User: The target is a DUF2059 domain-containing protein from Pseudidiomarina, possibly one domain of it: MKVLPTLLAASVFMTYASYAADSAVVETTKPSVYVLDEENQRLADTYARMLRYYEQRNFSSTRSVRVLMSNYPHHVEPILYAAFDRYPRHYRHIIKAAIDAEPAFTRDVISAALNLRVADPAEIVRIAVETEPSYAEAIVGTVDEIDPAHLNEVIRVAVTTEPYTADGILRANKEAEVGKLESIIQAVLAAAPAVGGYLADTISDIIGSAEAEESGEIKQDQERQRAITLLRSAYNAGGLTKEQLNAIAARHELTSQELDSIVNQ

The starting nanobody is: QVQLQESGGGLVQAGGSLRLSCAASGTTVSSYIMGWYRQAPGKEREFVATIFRSGDTNYADSVKGRFTISRDNAKNTVYLQMNSLKPEDTAVYYCAVVMFFRGINYYWGQGTQVTVSS

Predicted structure:
Amino acid sequence: MKVLPTLLAASVFMTYASYAADSAVVETTKPSVYVLDEENQRLADTYARMLRYYEQRNFSSTRSVRVLMSNYPHHVEPILYAAFDRYPRHYRHIIKAAIDAEPAFTRDVISAALNLRVADPAEIVRIAVETEPSYAEAIVGTVDEIDPAHLNEVIRVAVTTEPYTADGILRANKEAEVGKLESIIQAVLAAAPAVGGYLADTISDIIGSAEAEESGEIKQDQERQRAITLLRSAYNAGGLTKEQLNAIAARHELTSQELDSIVNQ
Amino acid sequence: QVQLQESGGGLVQAGGSLRLSCAASGTTVSSYIMGWYRQAPGKEREFVATIFRSGDTNYADSVKGRFTISRDNAKNTVYLQMNSLKPEDTAVYYCAVVMFFRGINYYWGQGTQVTVSS
């Protein structure tokens, strides 16, 4: 019995993490796909040669990245691959230059920096939020996609850097499961105590948004428990006064016993 | 096809040293950014070290000063020298090639187990 060929075919898919192009459940033969991997790397090599040329003409890493991003913004990933690879110690200047040149590509810049591990995620987020605060939601969301273990830390850094971004970060996560949203609320309130009064309205709106999507008696109970859990988390984090808690509880028609359970735990 | 084969893992006492190797075929290690990652049981995979084509390196804070990434272009191999090993270094260690294919992607080896006993 000859099963060796079958085992050989199966072993080709031993790439853990499933990043080999379609670690492949189905053998679809497209030879051009494998050539495309080399062609994409050729583009990064082209930008590496252009960076060398600019350096010989006494361009700084900042100027070089700005010129390339301004002329070829859709090539943000190969430009930054080449730039971070050539100037890894200049990552602060490169991130700032790329965002300044093309703010609409901020998400792609952060994705490249995180994937290439040029610095800790918190430092990357701090630079990006300082440079373009209006993209704070997208910046934090990119960390959530690529490196979710650092999410709470980067939320604290983003809000510490630009406190008014807290509202957008909270609202962007209003559909998250309750445990995740608790963690986000705690991170935001820890970083921005000065905006606690403003965040009370945001927290109330997030809780009300979930209730508005309710469509049944069982869902009403689940949404009520979610609201109690979120209020308890925000109150225990020190982001709500008793007055604010009472106002939100009244808006959502919590019982005295439910409110007591929030204050005492 | 790119293939990465890690070796050099094993059991070692705390304070000891190991050298991991990542032999590449179907690609050239000097043409790409290369890295080492690790995954402990019940934890997410975490960054350990990166070597850029320039030769510059970056390390996770937990391993700085103890671990050294390097490459030998003639042998088409990337190394991770691990000194002053601690029980918390126990993990499966993965070599990675950072490549472009619809964005920046990682191609992983199968991993090699490192176990540090106290």
């Amino acid at each position: 019995m000859k099963v060796l060929p079958t085992l050989l075919a199966a072993s080709v898919f031993m790439t853990y993490a499933s990043y080999a192009a379609d670690s492949a459940v189905v053998e679809t033969t497209k030879p051009s796909v494998y050539v495309l991997d080399e062609e994409n790397q050729r583009l990064a090599d082209t930008y590496a040669r252009m960076l060398r040329y600019y350096e010989q003409r006494n361009f700084s890493s900042t100027r070089s990245v700005r010129v390339l991003m301004s002329n070829y913004p859709h090539h943000v990933e190969p430009i930054l691959y080449a730039a971070f690879d050539r100037y890894p110690r200049h990552y602060r200047h490169i991130i700032k230059a790329a965002i300044d040149a093309e703010p609409a590509f901020t998400r792609d810049v952060i994705s490249a920096a995180l994937n290439l591990r040029v610095a800790d995620p918190a430092e990357i987020v701090r630079i990006a939020v300082e440079t373009e605060p209006s993209y704070a939601e997208a910046i934090v969301g990119t960390v959530d996609e690529i490196d979710p273990a650092h999410l709470n830390e980067v939320i604290r850094v983003a809000v510490t850097t630009e406190p008014y971004t807290a509202d957008g970060i909270l609202r962007a996560n209003k559909e998250a499961e309750v445990g995740k949203l608790e963690s986000i609320i705690q991170a935001v309130l820890a970083a921005a105590p000065a905006v606690g009064g403003y965040l009370a309205d945001t927290i109330s709106d997030i809780i009300g948004s979930a209730e508005a999507e309710e469509s049944g008696e069982i869902k009403q109970d689940q949404e009520r428990q979610r609201a109690i859990t979120l209020l308890r988390s925000a109150y225990n984090a020190g982001g709500l006064t008793k007055e604010q808690l009472n106002a939100i509880a009244a808006r959502h028609e919590l019982t005295s016993q439910e409110l007591d359970s929030i204050v005492n735990q | 096809q790119v293939q990465l084969q890690e070796s050099g893992g094993g059991l070692v006492q705390a304070g000891g040293s190991l050298r991991l190797s990542c032999a590449a075929s179907g690609t050239t290690v000097s043409s790409y950014i290369m890295g080492w990652y690790r995954q402990a049981p019940g934890k997410e995979r975490e960054f350990v070290a990166t070597i850029f084509r320039s030769g510059d390196t970056n390390y996770a804070d937990s391993v700085k000063g103890r671990f050294t990434i390097s490459r030998d272009n003639a042998k088409n191999t990337v190394y991770l020298q691990m000194n002053s090993l601690k029980p918390e270094d126990t993990a499966v260690y993965y070599c990675a090639v950072v490549m472009f294919f619809r964005g920046i992607n990682y191609y992983w080896g199968q991993g090699t187990q490192v176990t540090v006993s106290s």

Where does it sit?

Advisor: Numbering runs sequentially along each chain, without an antibody scheme. Binder CDR3 lies against target D37, N40, Q41, E77, P78, Y81, A112, N115 and L116, mostly helical residues. CDR1 meets target Q41, Y81 and D85, while CDR2 reaches D45, D85 and loop residues P88, R89 and R117. All structures and binding effects here are computed and would need testing in the lab.

User: What does S31F/F52P/Y107R do? Binder F52 rests on target P88, while S31 and Y107 have no lasting contact.

Advisor: It ranks far worse, and the calculation cannot place it reliably. Proline may distort CDR2 while removing an aromatic contact, but the three edits cannot be separated.

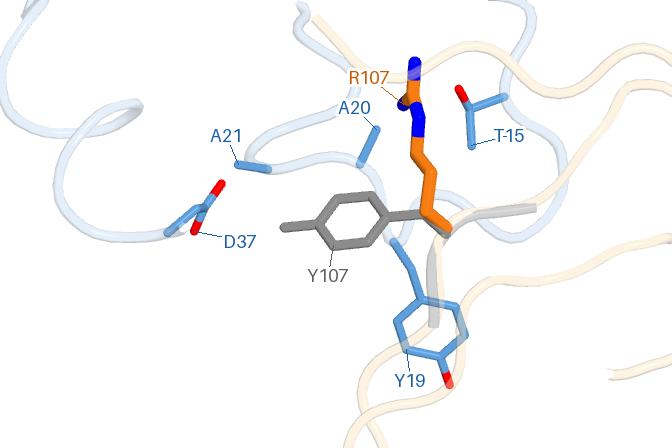
Y107R is overlaid near target Y19 and D37, with the old side chain gray, the new one orange and target residues blue. Each close-up shows one of several predicted models, with close polar atoms joined by dashes; the description keeps to bonds found in a majority of the models.

User: What about D56E/M99K/N105G? Binder D56 touches target P88 and forms a salt bridge with R89, M99 grazes Q41, and N105 has no regular partner.

Advisor: Predicted affinity is much higher, and this becomes the working design. E56 keeps its predecessor's contacts and also packs against target R89, K99 lies against L36, and G105 stays free. The pose shifts, with binder F100 gaining a backbone-to-backbone hydrogen bond to target D37 as F101 leaves that residue. Glutamate's reach and lysine's long aliphatic stem may help, though no edit can take sole credit.

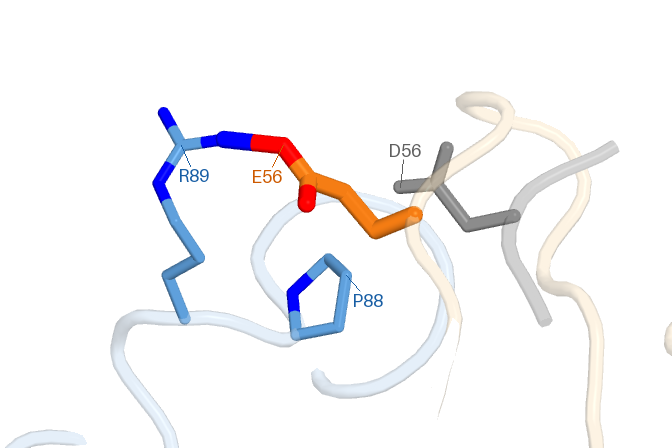
D56E is shown with target P88 and R89.

User: And R53N/R102Y/Y106S? Binder R53 meets target D85 through packing, a salt bridge and a backbone hydrogen bond. Y106 hydrogen-bonds to the backbone of target N115, and R102 has no steady partner.

Advisor: The calculation strongly disfavors it and finds no dependable pose. Two polar contacts are altered together, so the cause is unclear.

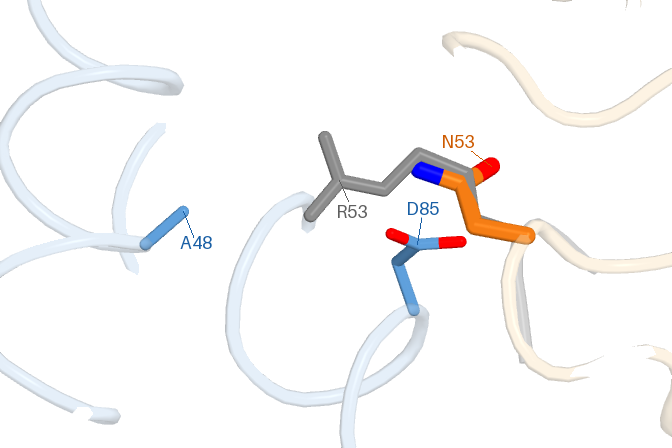
R53N is overlaid beside target A48 and D85.

User: How does F101V fare? Binder F101 now lies against target Y34, V35 and L36.

Advisor: It is predicted to bind more weakly. V101 only brushes target D37. In the shifted pose, binder I104 gains contact with target E77, but F100 loses its backbone hydrogen bond to Q41. Valine is probably too short to cover this hydrophobic loop.

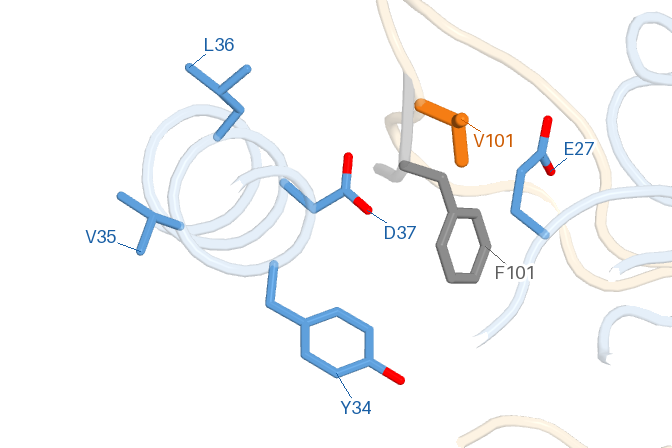
F101V is shown with target Y34, V35, L36 and D37.

User: What about Y106D, at the binder tyrosine that bonds to target N115?

Advisor: Predicted affinity is much lower, with no trustworthy placement. Aspartate is short and normally cannot donate a hydrogen bond, so it probably cannot replace the tyrosine hydroxyl. This loss could also account for the variant containing Y106S.

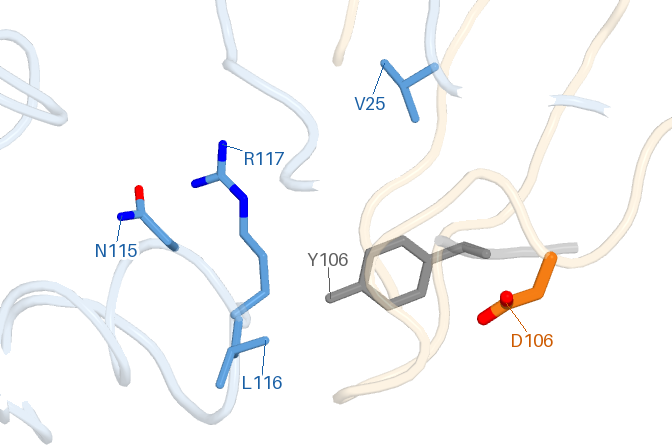
Y106D is shown with target N115, L116 and R117.

User: What happens with F100L/R102S/Y107K? Binder F100 packs against target N40, Q41, E77, P78 and Y81, with backbone bonds to D37 and Q41. R102 is free, and Y107 now touches target Y34.

Advisor: It ranks far worse. L100 retains only target N40 and Y81, S102 skims D37, and K107 has no stable contact. The binder moves, and its I104 loses target Y81. Leucine may underfill the ring's site, although the other edits could contribute.

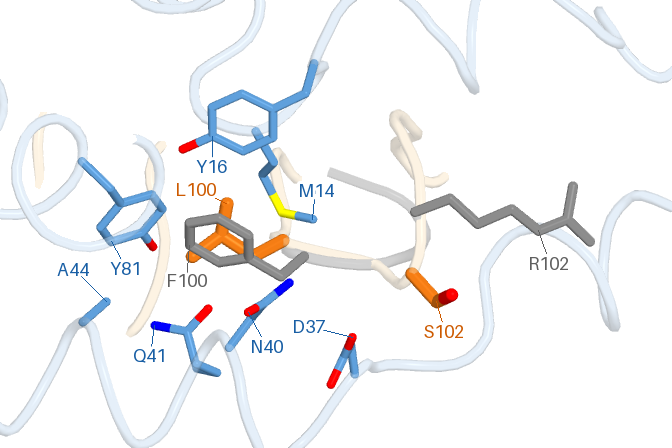
F100L and R102S are shown with target D37, N40, Q41 and Y81.

User: And R53E, where the binder's arginine pairs with target D85?

Advisor: This is predicted to weaken binding greatly, and the pose becomes uncertain. A carboxylate beside target D85 probably causes repulsion.

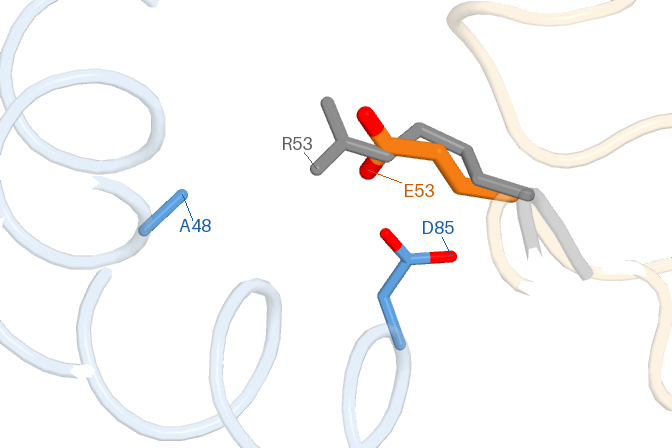
R53E is overlaid beside target A48 and D85.

User: What does F101L do to the binder's contact with target Y34, V35 and L36?

Advisor: The variant ranks far worse and has no reliable docking position. Hydrophobicity alone seems insufficient, so the flat ring may matter. The contacts do not explain why leucine fares worse than valine.

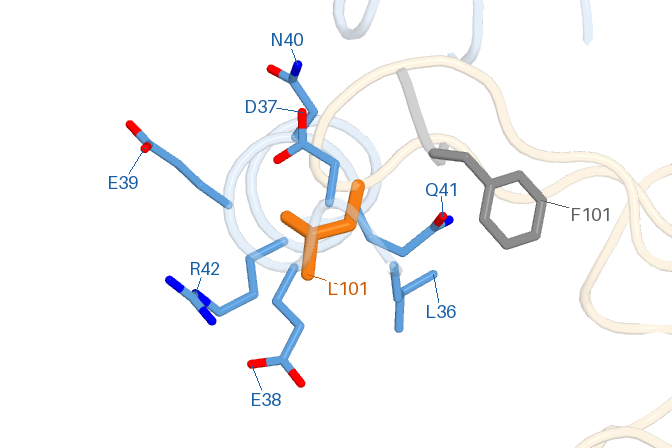
F101L is overlaid near target L36, D37 and N40.

User: What about I33F/S54L/I104Y? Binder I33 touches target Y81 and D85, S54 grazes D85 and P88, and I104 sits against Y81, A112, N115 and L116.

Advisor: It is heavily disfavored by the calculation, which settles on no clear arrangement. All three side chains grow, so crowding is plausible, but its source is unresolved.

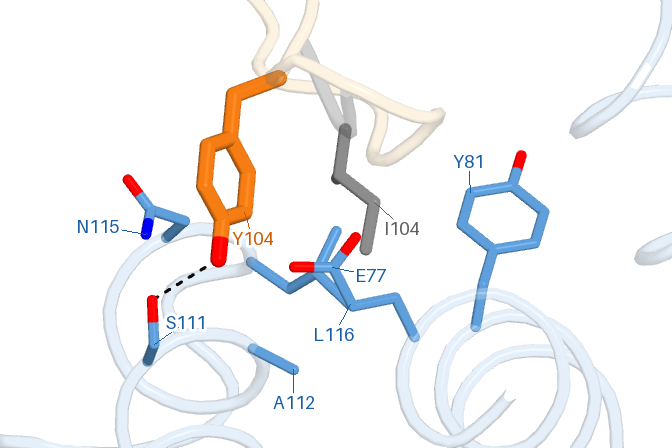
I104Y is shown with target Y81, A112, N115 and L116.

User: And F52G/S54D/Y107I? Binder F52 covers target P88 and V118, S54 lightly meets D85 and P88, and Y107 touches Y34.

Advisor: Predicted binding is much weaker, without a credible pose. Two aromatic contacts are removed and an acid is introduced near target D85. Any of these could be responsible.

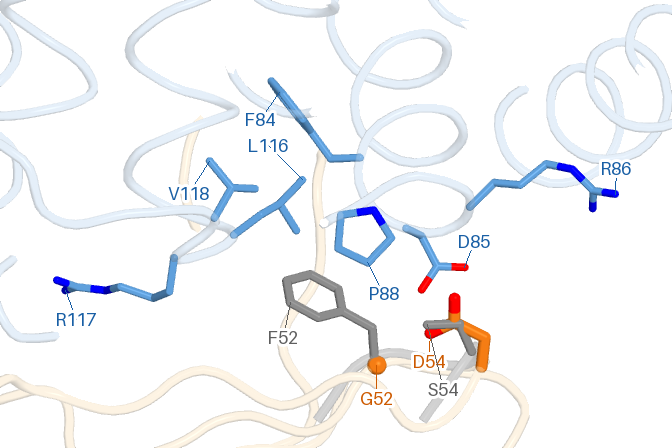
F52G and S54D are overlaid near target D85, P88 and V118.

User: How does R53T fare, given the binder arginine's salt bridge and backbone bond to target D85?

Advisor: It ranks better and is carried forward as the working design. The pose shifts, and T53 keeps the packing and backbone bond while adding a side-chain hydrogen bond to target D85. The salt bridge is therefore dispensable in the model. A compact hydroxyl may serve this acid better than a long, flexible arginine.

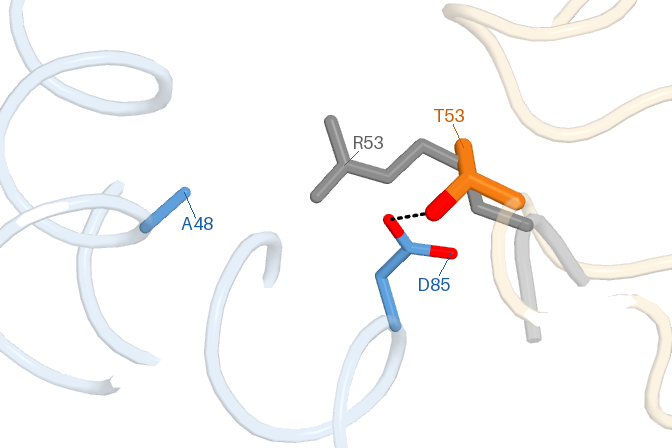
R53T is shown with target A48 and D85.

User: What about F101D? In the working design, binder F101 rests on target Y34 and L36.

Advisor: Predicted affinity is far lower. D101 makes only slight contact with target D37, the pose changes, and binder F100 loses its backbone bond to D37. Aspartate probably suffers from both losing the ring's packing and approaching another acid.

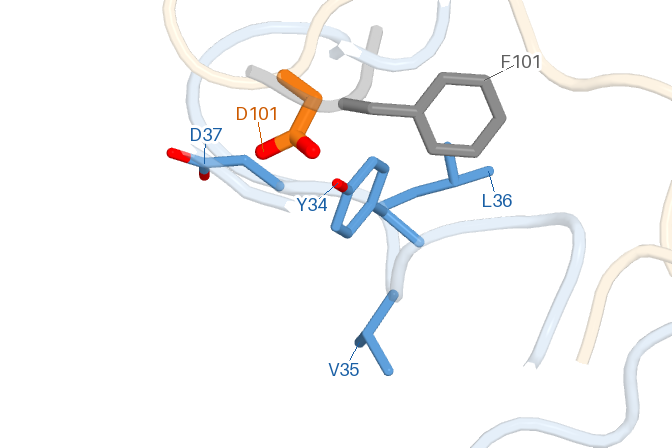
F101D is shown with target Y34, L36 and D37.

User: And E56D/F101D/R102S? Binder E56 contacts target P88 and R89, F101 contacts Y34 and L36, and R102 remains free.

Advisor: It ranks worse, though by less than F101D alone. D56 keeps the same contacts, including the salt bridge. D101 packs against and hydrogen-bonds to target Y34 and makes a backbone bond to N40, which S102 brushes. As the pose shifts, binder Q1 reaches target V33, but F100 loses its D37 bond and Q41 packing, and I104 loses Y81. The new polar contacts may partly offset the missing ring.

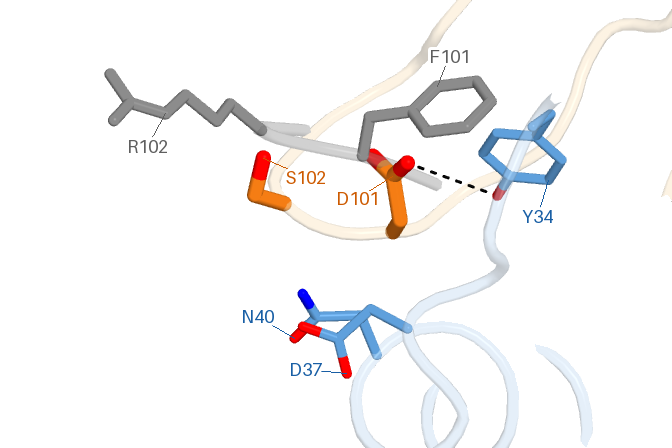
F101D and R102S are shown with target Y34, D37 and N40, with the old binder overlaid on the new pose.

User: What does F100W do? Binder F100 packs against target N40, Q41, A44, E77, P78 and Y81, with backbone bonds to D37 and Q41.

Advisor: It is predicted to bind much more weakly. In an altered pose, W100 keeps most neighbors and the Q41 hydrogen bond, but loses the D37 bond and the packing on Q41 and A44. The larger ring probably cannot seat as phenylalanine does.

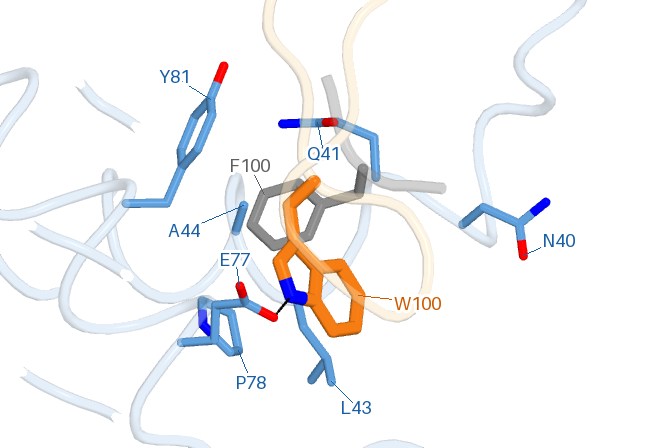
F100W is shown with target N40, Q41, A44, E77, P78 and Y81.

User: Which design ranks best overall?

Advisor: The one carrying R53T/D56E/M99K/N105G, which ranks far better than the start and has a confidently predicted interface: QVQLQESGGGLVQAGGSLRLSCAASGTTVSSYIMGWYRQAPGKEREFVATIFTSGETNYADSVKGRFTISRDNAKNTVYLQMNSLKPEDTAVYYCAVVKFFRGIGYYWGQGTQVTVSS

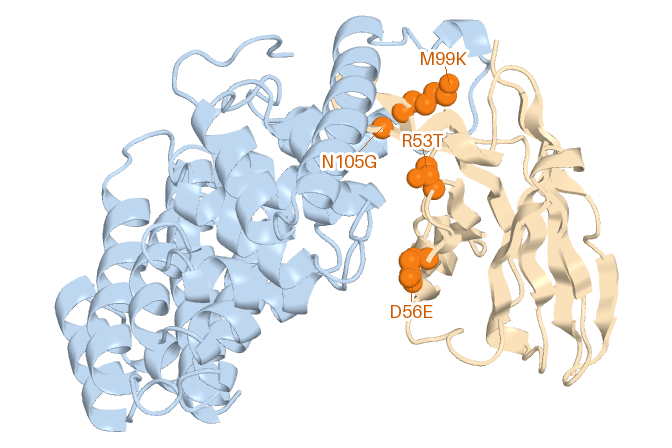
The whole final complex shows the target in pale blue, the binder in pale orange and the changed side chains as orange spheres.

User: What does this target want from a binder?

Advisor: The predictions favor phenylalanine at binder 100, fitted among target N40, Q41, A44, E77, P78 and Y81, and another at 101 against Y34 and L36. They also favor tyrosine at 106, bonding to the backbone of target N115, and threonine at 53, bonding to D85.

Binder E56, paired with target R89, is favored together with K99 and G105, though their separate contributions are unknown. Binder I33, F52 and I104 supply hydrophobic packing and look worth keeping, but are changed only in combinations.

The calculations argue against glutamate at binder 53, aspartate at 106, tryptophan at 100, and valine, leucine or aspartate at 101.